# Reading the interface of a minibinder on a RidA family protein

The surface this binder covers is made of loops and short stretches of helix, with an acidic edge, a patch of histidine and arginine, and an exposed proline. It belongs to a RidA family protein from an unclassified Streptomyces. All structures and binding effects here are predicted by computation, not measured.

Target sequence: MSGVRRISTGAPWEEAFGYSRAVELPNGLVLVAGCTSVINGEIAAGDPYEQTVNSFNVAFAALEQLGLGRDDVVRTRMYITHARDVDDVGRAHKELFDSVRPAASMIIVSGFVDPSLVVEVEVEAYREASES

Starting binder, 74 residues: LNVDIDTFVLPETGDRVAHIAVADDSGRLLIYLAIQVFPDGSIKLVVRIKAKSEEQRRELERLARELIESFLAQ

The binder presents a four-stranded sheet. Its first two strands meet target H82, R84 and P115, while its third and fourth reach target D47, P48, E50 and the loop around D114. Each round makes replacements in the parent sequence, meaning the best binder so far.

## Target R84 and the acidic edge

Q: Consider A21→Q + R58→E. Binder A21, on strand 2, rests against target R84, while R58, in the helix, has no steady contact. Does this raise, lower or preserve predicted binding?

A: It lowers it. Q21 stays against target R84 and hydrogen-bonds to R84 and D85, and binder H19 gains a backbone hydrogen bond to R84. These gains do not explain the decline, and E58 remains out of contact.

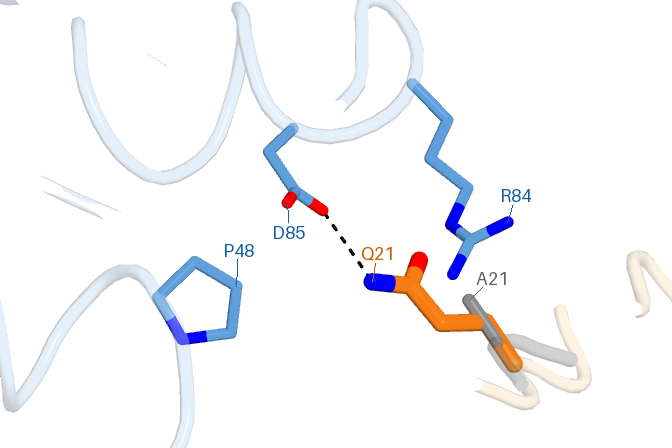
A21→Q near target P48, R84 and D85, with the old side chain gray, the new one orange and target residues blue. The close-ups each come from a single predicted structure, whose polar contacts are dashed; a bond that most other predictions lack is treated as absent in the text.

Q: Does A21→Q + E66→R give better predicted affinity than the parent sequence? Binder A21 lies against target R84, and the helix residue E66 has no lasting contact.

A: No, poorer affinity. Q21 meets target R84 and hydrogen-bonds to D85, binder H19 again gains its backbone bond, and R66 stays clear. Either the glutamine or the helix change could be responsible.

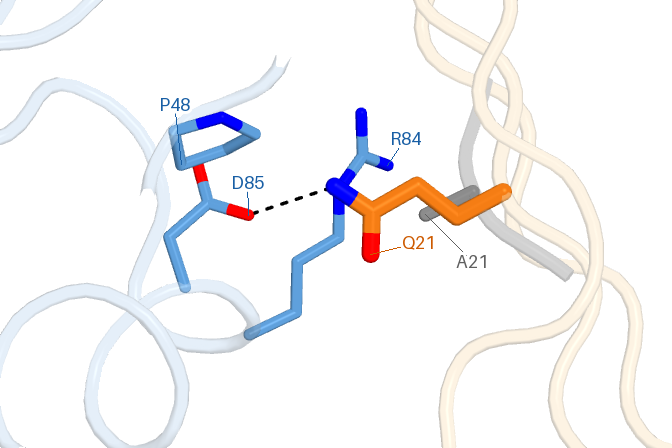
A21→Q beside target P48, R84 and D85.

Q: Could you check whether I20→Y + Y32→F gives the target a stronger predicted partner? Binder I20, on strand 2, grazes target R84, and Y32, on strand 3, lies against D47 and P48.

A: No, a much weaker one. Y20 still only grazes target R84, while F32 keeps the old contacts and adds G46 and V118. Wider contact is evidently not enough. Perhaps the lost hydroxyl matters, or Y20 strains the fold.

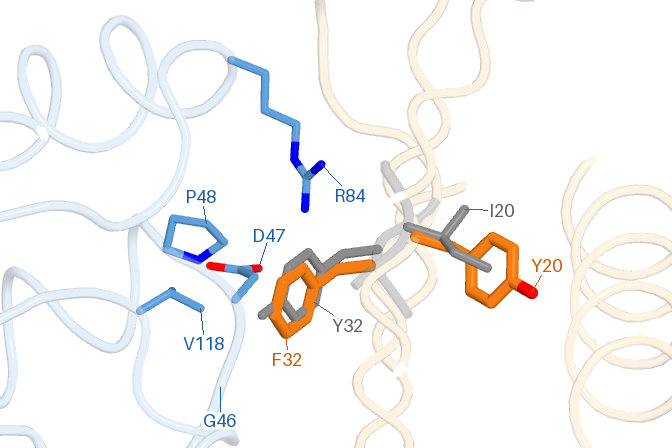
Y32→F + I20→Y with target G46, D47, P48, R84 and V118.

Q: Consider Y32→F + R48→K. Binder Y32 touches target D47 and P48, and R48, on strand 4, touches D47 and forms a salt bridge with E50. Does predicted binding rise, fall or hold?

A: It falls. F32 spreads as before, and K48 keeps the salt bridge but touches target G46 instead of D47. Binder L10 loses target P115, and binder K44 loses its hydrogen bond to S116, suggesting that the sheet sits less well.

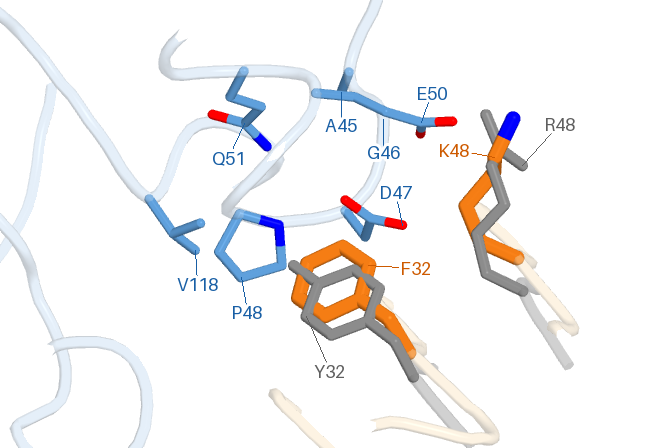
Y32→F + R48→K with target G46, D47, P48, E50 and V118.

## Across the face of the sheet

Q: Does L10→F + A21→M improve predicted affinity? Binder L10, on strand 1, leans on target P115, and A21 on R84.

A: No, affinity is far poorer, and the model cannot place the binder reliably. Both side chains grow, so crowding is plausible.

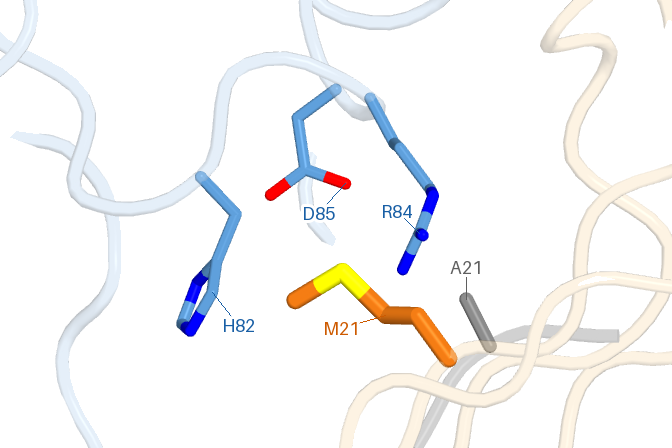
A21→M near target H82, R84 and D85.

Q: Is L29→Y + K44→Y + V46→W a stronger predicted partner? Binder L29, in a loop, brushes target D47 and D88. On strand 4, K44 forms a salt bridge with target D114 and a hydrogen bond with S116, and V46 touches A45.

A: No, a far weaker one, with no dependable binding arrangement. Tyrosine cannot supply the charge that pairs with target D114, and the added rings may not fit.

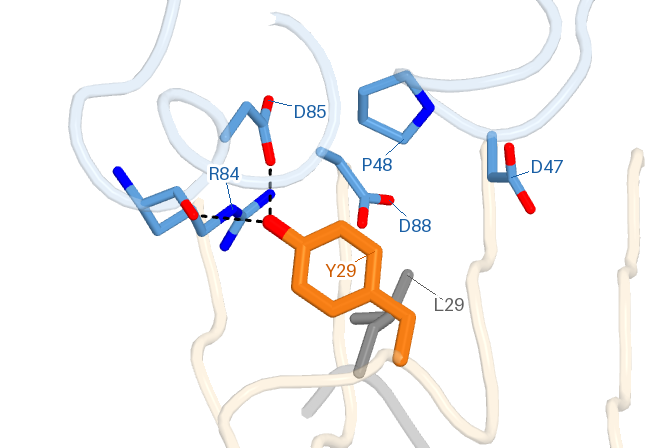
L29→Y among target D47, P48, R84, D85 and D88.

Q: Consider R16→L + H19→R + L29→A. On binder strand 2, R16 has no steady contact, while H19 lies against target H82 and hydrogen-bonds to it and to the P115 backbone. Binder L29 skims target D47 and D88. What happens to predicted binding?

A: It drops sharply, and the binder's position becomes uncertain. A long, charged arginine may be unable to replace the compact histidine between target H82 and P115, though its effect is not isolated.

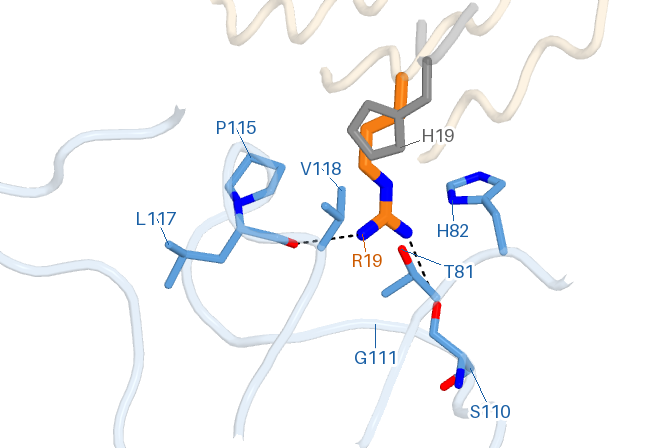
H19→R near target T81, H82, P115 and V118.

Q: Does D4→S + Q36→R give better predicted affinity? Binder D4, on strand 1, forms a salt bridge with target R84, and Q36, on strand 3, touches P115.

A: No, much poorer affinity, without a trustworthy complex. Serine removes the negative charge facing target R84, a likely cost, and R36 may contribute too.

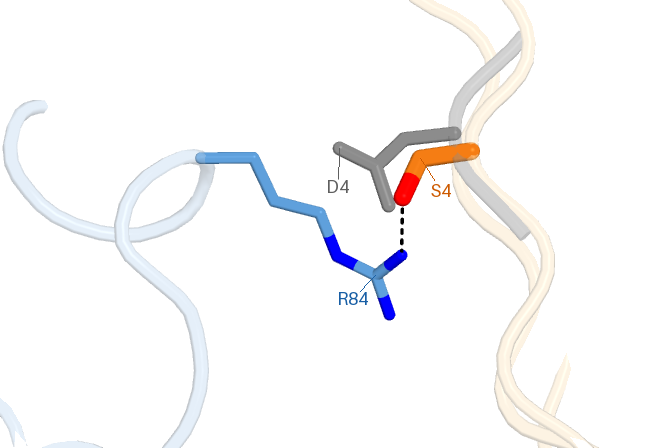
D4→S beside target R84.

Q: Would A21→Y + L29→V + K50→L give the target a stronger predicted partner? Binder A21 touches target R84, L29 brushes D47 and D88, and the loop residue K50 forms a salt bridge with D47.

A: No, a far weaker one that the model cannot dock with confidence. Leucine offers target D47 no polar partner, and tyrosine may crowd R84.

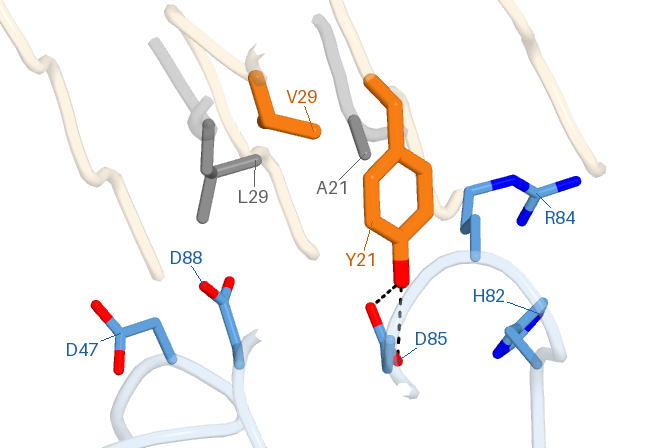
A21→Y + L29→V near target D47, H82, R84, D85 and D88.

## From target P115 to R84

Q: Consider A34→F + A51→P. Neither binder A34, on strand 3, nor A51, in a loop, has steady target contact. Does this raise, lower or preserve predicted binding?

A: It raises it, and both replacements enter the parent sequence. F34 now lies against target P115 and S116, while P51 stays out of contact. Binder H19 loses its hydrogen bond to target H82, and binder Q36 slips back from P115. Aromatic rings pack well against proline, which may explain the gain, but P51 could also help by stiffening its loop.

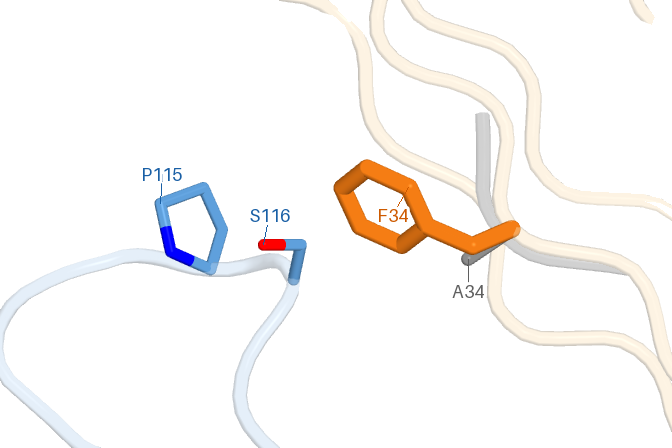
A34→F with target P115 and S116.

Q: Does D4→Y + D6→H give better predicted affinity than this parent sequence? On binder strand 1, D4 pairs with target R84, and D6 touches and hydrogen-bonds to H82.

A: No, far poorer affinity, and no clear placement emerges. Removing both carboxylates probably spoils the match to the target's histidine and arginine.

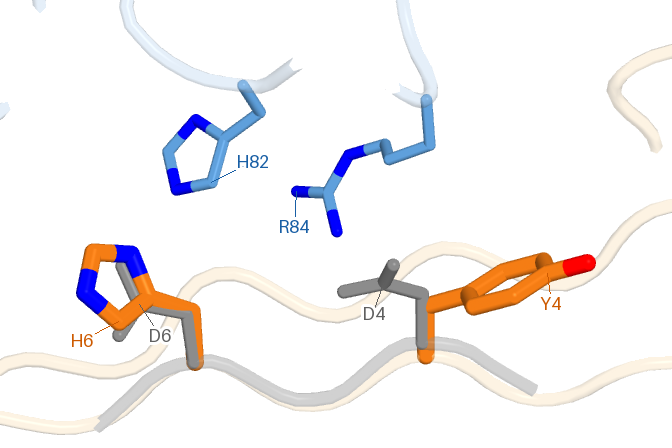
D4→Y + D6→H overlaid on the parent's pose, with target H82 and R84.

Q: Could you check whether A21→Q + L29→A + K50→H makes a stronger predicted partner? Binder A21 rests on target R84, L29 grazes D88, and K50 forms a salt bridge with D47.

A: Yes, a stronger partner, and all three are carried forward. Q21 rests on target R84, A29 still grazes D88, and H50 hydrogen-bonds to D47 in place of the salt bridge. Binder H19 gains a backbone hydrogen bond to target R84, and binder V46 reaches G46. The sheet may sit more snugly, but no single replacement can take the credit. Q21 and A29 both appeared in less successful rounds, so their context seems to matter.

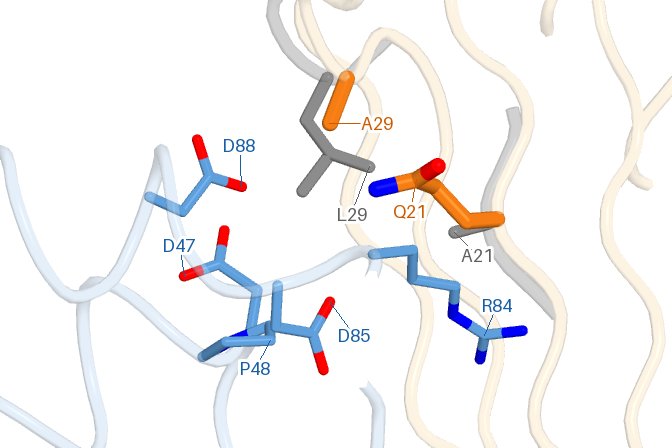
A21→Q + L29→A among target D47, P48, R84, D85 and D88.

Q: Consider L10→A + F34→L + Q36→K. Binder L10 and F34 press on target P115, F34 also meets S116, and Q36 only skims P115. Does predicted binding rise, fall or hold?

A: It falls steeply, leaving the complex poorly defined. Shrinking L10 and F34 probably strips nonpolar cover from the target's proline.

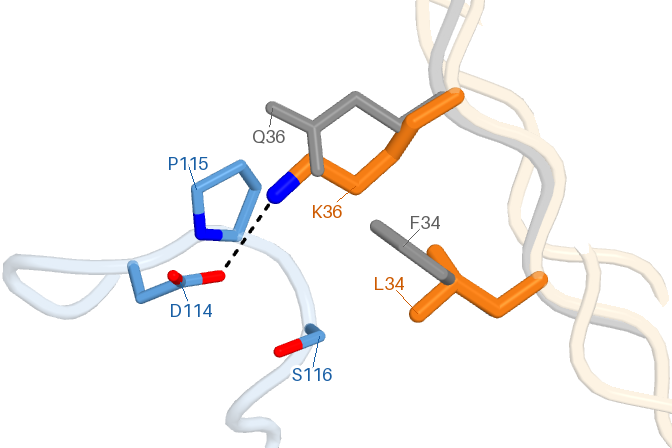
F34→L + Q36→K near target D114, P115 and S116.

Q: Does D4→E + H19→F improve predicted affinity? Binder D4 forms a salt bridge with target R84, and both D4 and H19 make backbone hydrogen bonds to it. H19 also touches target H82 and hydrogen-bonds to the P115 backbone.

A: No, affinity is much poorer, with no reliable docking. Glutamate keeps the charge but reaches farther, and phenylalanine lacks histidine's hydrogen-bonding nitrogens. Either could upset the fit.

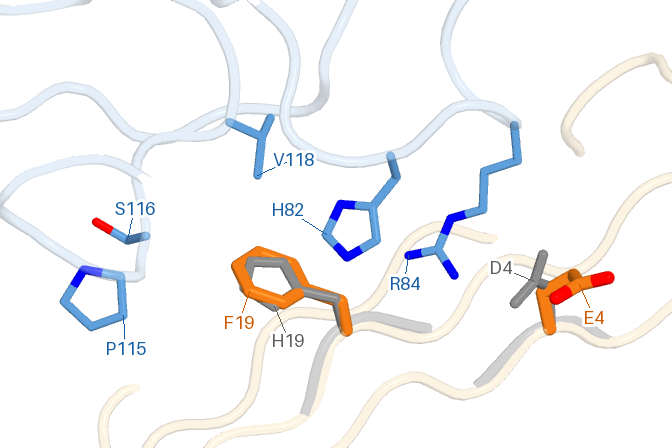
D4→E + H19→F on the parent's pose, with target H82, R84 and P115.

## The polar margins

Q: Is R48→H + H50→Y a stronger predicted partner? Binder R48 lies against target D47 and E50, forming a salt bridge with E50, and H50 hydrogen-bonds to D47.

A: No, a far weaker one, whose position is unresolved. Histidine is shorter than arginine and mostly neutral, so it likely serves this acidic edge poorly. Y50 may also be too large.

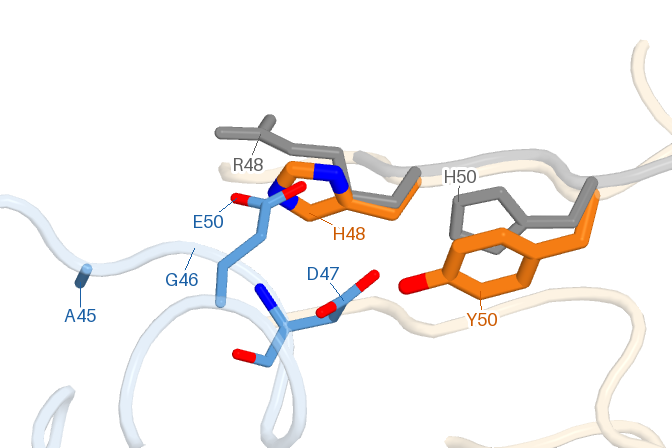
R48→H + H50→Y on the parent's pose, with target A45, G46, D47 and E50.

Q: Consider D4→H + L10→F + R48→L. Binder D4 pairs with target R84, L10 touches P115, and R48 pairs with E50. What happens to predicted binding?

A: It drops greatly, and no convincing complex forms in the model. Losing charge pairing on both sides of the sheet is a likely cause.

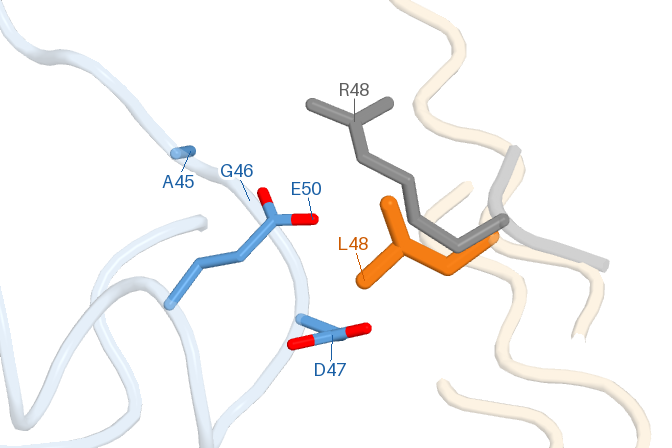
R48→L on the parent's pose, near target A45, G46, D47 and E50.

Q: Does D6→F + K44→S give better predicted affinity? Binder D6 hydrogen-bonds to target H82, and K44 engages D114 and S116.

A: No, far poorer affinity, with the placement in doubt. Phenylalanine cannot keep the hydrogen bond, and serine has neither lysine's charge nor its reach, which may together explain the loss.

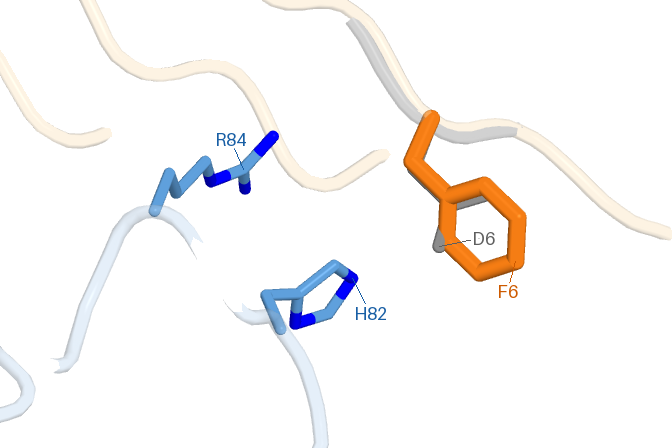
D6→F on the parent's pose, beside target H82 and R84.

Q: Would H19→W + Q21→D + Y32→H make a stronger predicted partner? Binder H19 meets target H82, R84 and P115, Q21 rests on R84, and Y32 covers D47 and P48.

A: No, a much weaker one, lacking a credible pose. Tryptophan may crowd the centre, D21 may be repelled by target D85, and H32 offers a smaller ring.

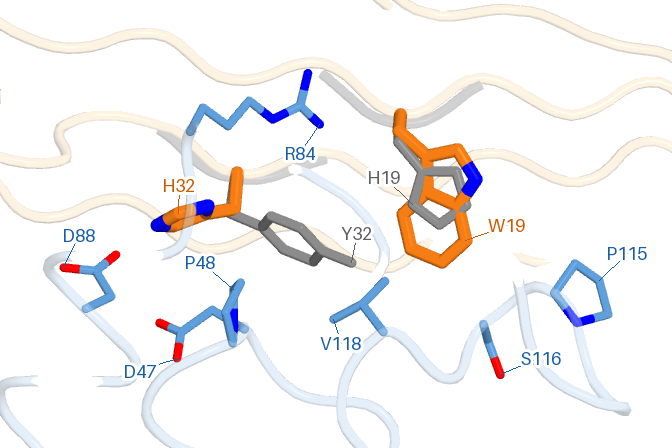
H19→W + Y32→H on the parent's pose, with target D47, P48, R84 and P115.

Q: Consider Q21→E + A29→M + K44→L. Binder Q21 touches target R84, A29 grazes D88, and K44 bonds with D114 and S116. Does this raise, lower or preserve predicted binding?

A: It lowers it greatly, and the model finds no settled arrangement. Leucine cannot pair with target D114, and E21 brings negative charge near D85. Both are plausible costs.

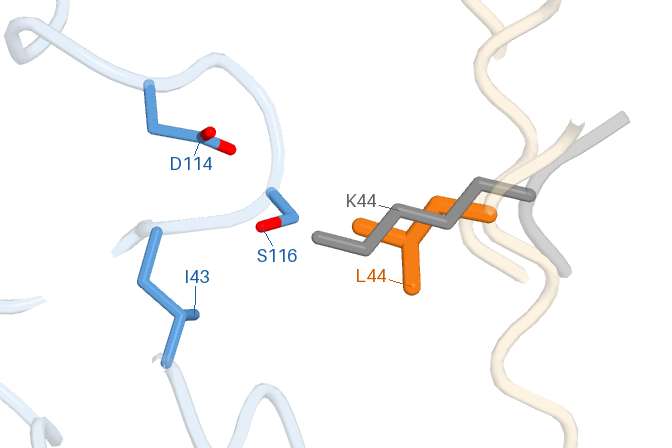
K44→L on the parent's pose, with target I43, D114 and S116.

## What this target wants from a binder

The best design carries A21→Q + L29→A + A34→F + K50→H + A51→P. Its predicted binding is far better than the starting binder's, and its interface is modelled with confidence.

Final binder: LNVDIDTFVLPETGDRVAHIQVADDSGRALIYLFIQVFPDGSIKLVVRIHPKSEEQRRELERLARELIESFLAQ

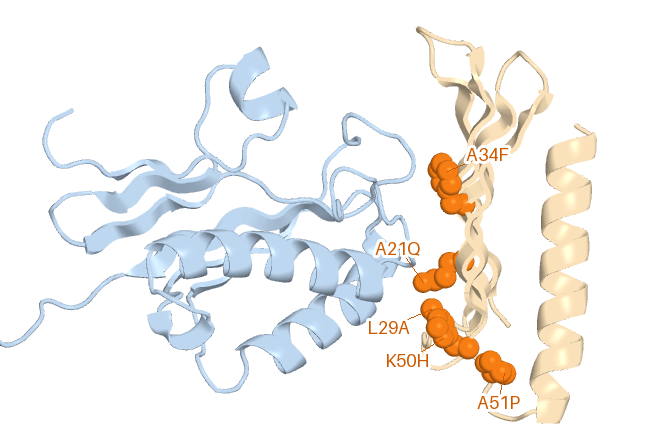
The final complex, with the target pale blue, the binder pale orange and side chains that differ from the start as orange spheres.

The predictions favor nonpolar cover over target P115, supplied by binder L10, V17 and the aromatic F34. Around it they favor matched polar partners: binder D4 for target R84, D6 for H82, K44 for D114 and S116, and R48 for E50. Binder H19 provides a compact polar ring between target H82 and P115, Y32 covers D47 and P48, and V46 meets A45 and G46. Neutral Q21 beside target R84 and hydrogen-bonding H50 beside D47 suit the final combination.

The predictions argue against removing the charges at binder positions 4, 6, 44 and 48, replacing H19 or Y32, thinning the cover on target P115, or putting an acid or a large hydrophobic residue at binder position 21. Every round changed several residues, so these preferences are inferred from combinations, and extra contacts alone do not ensure better predicted binding.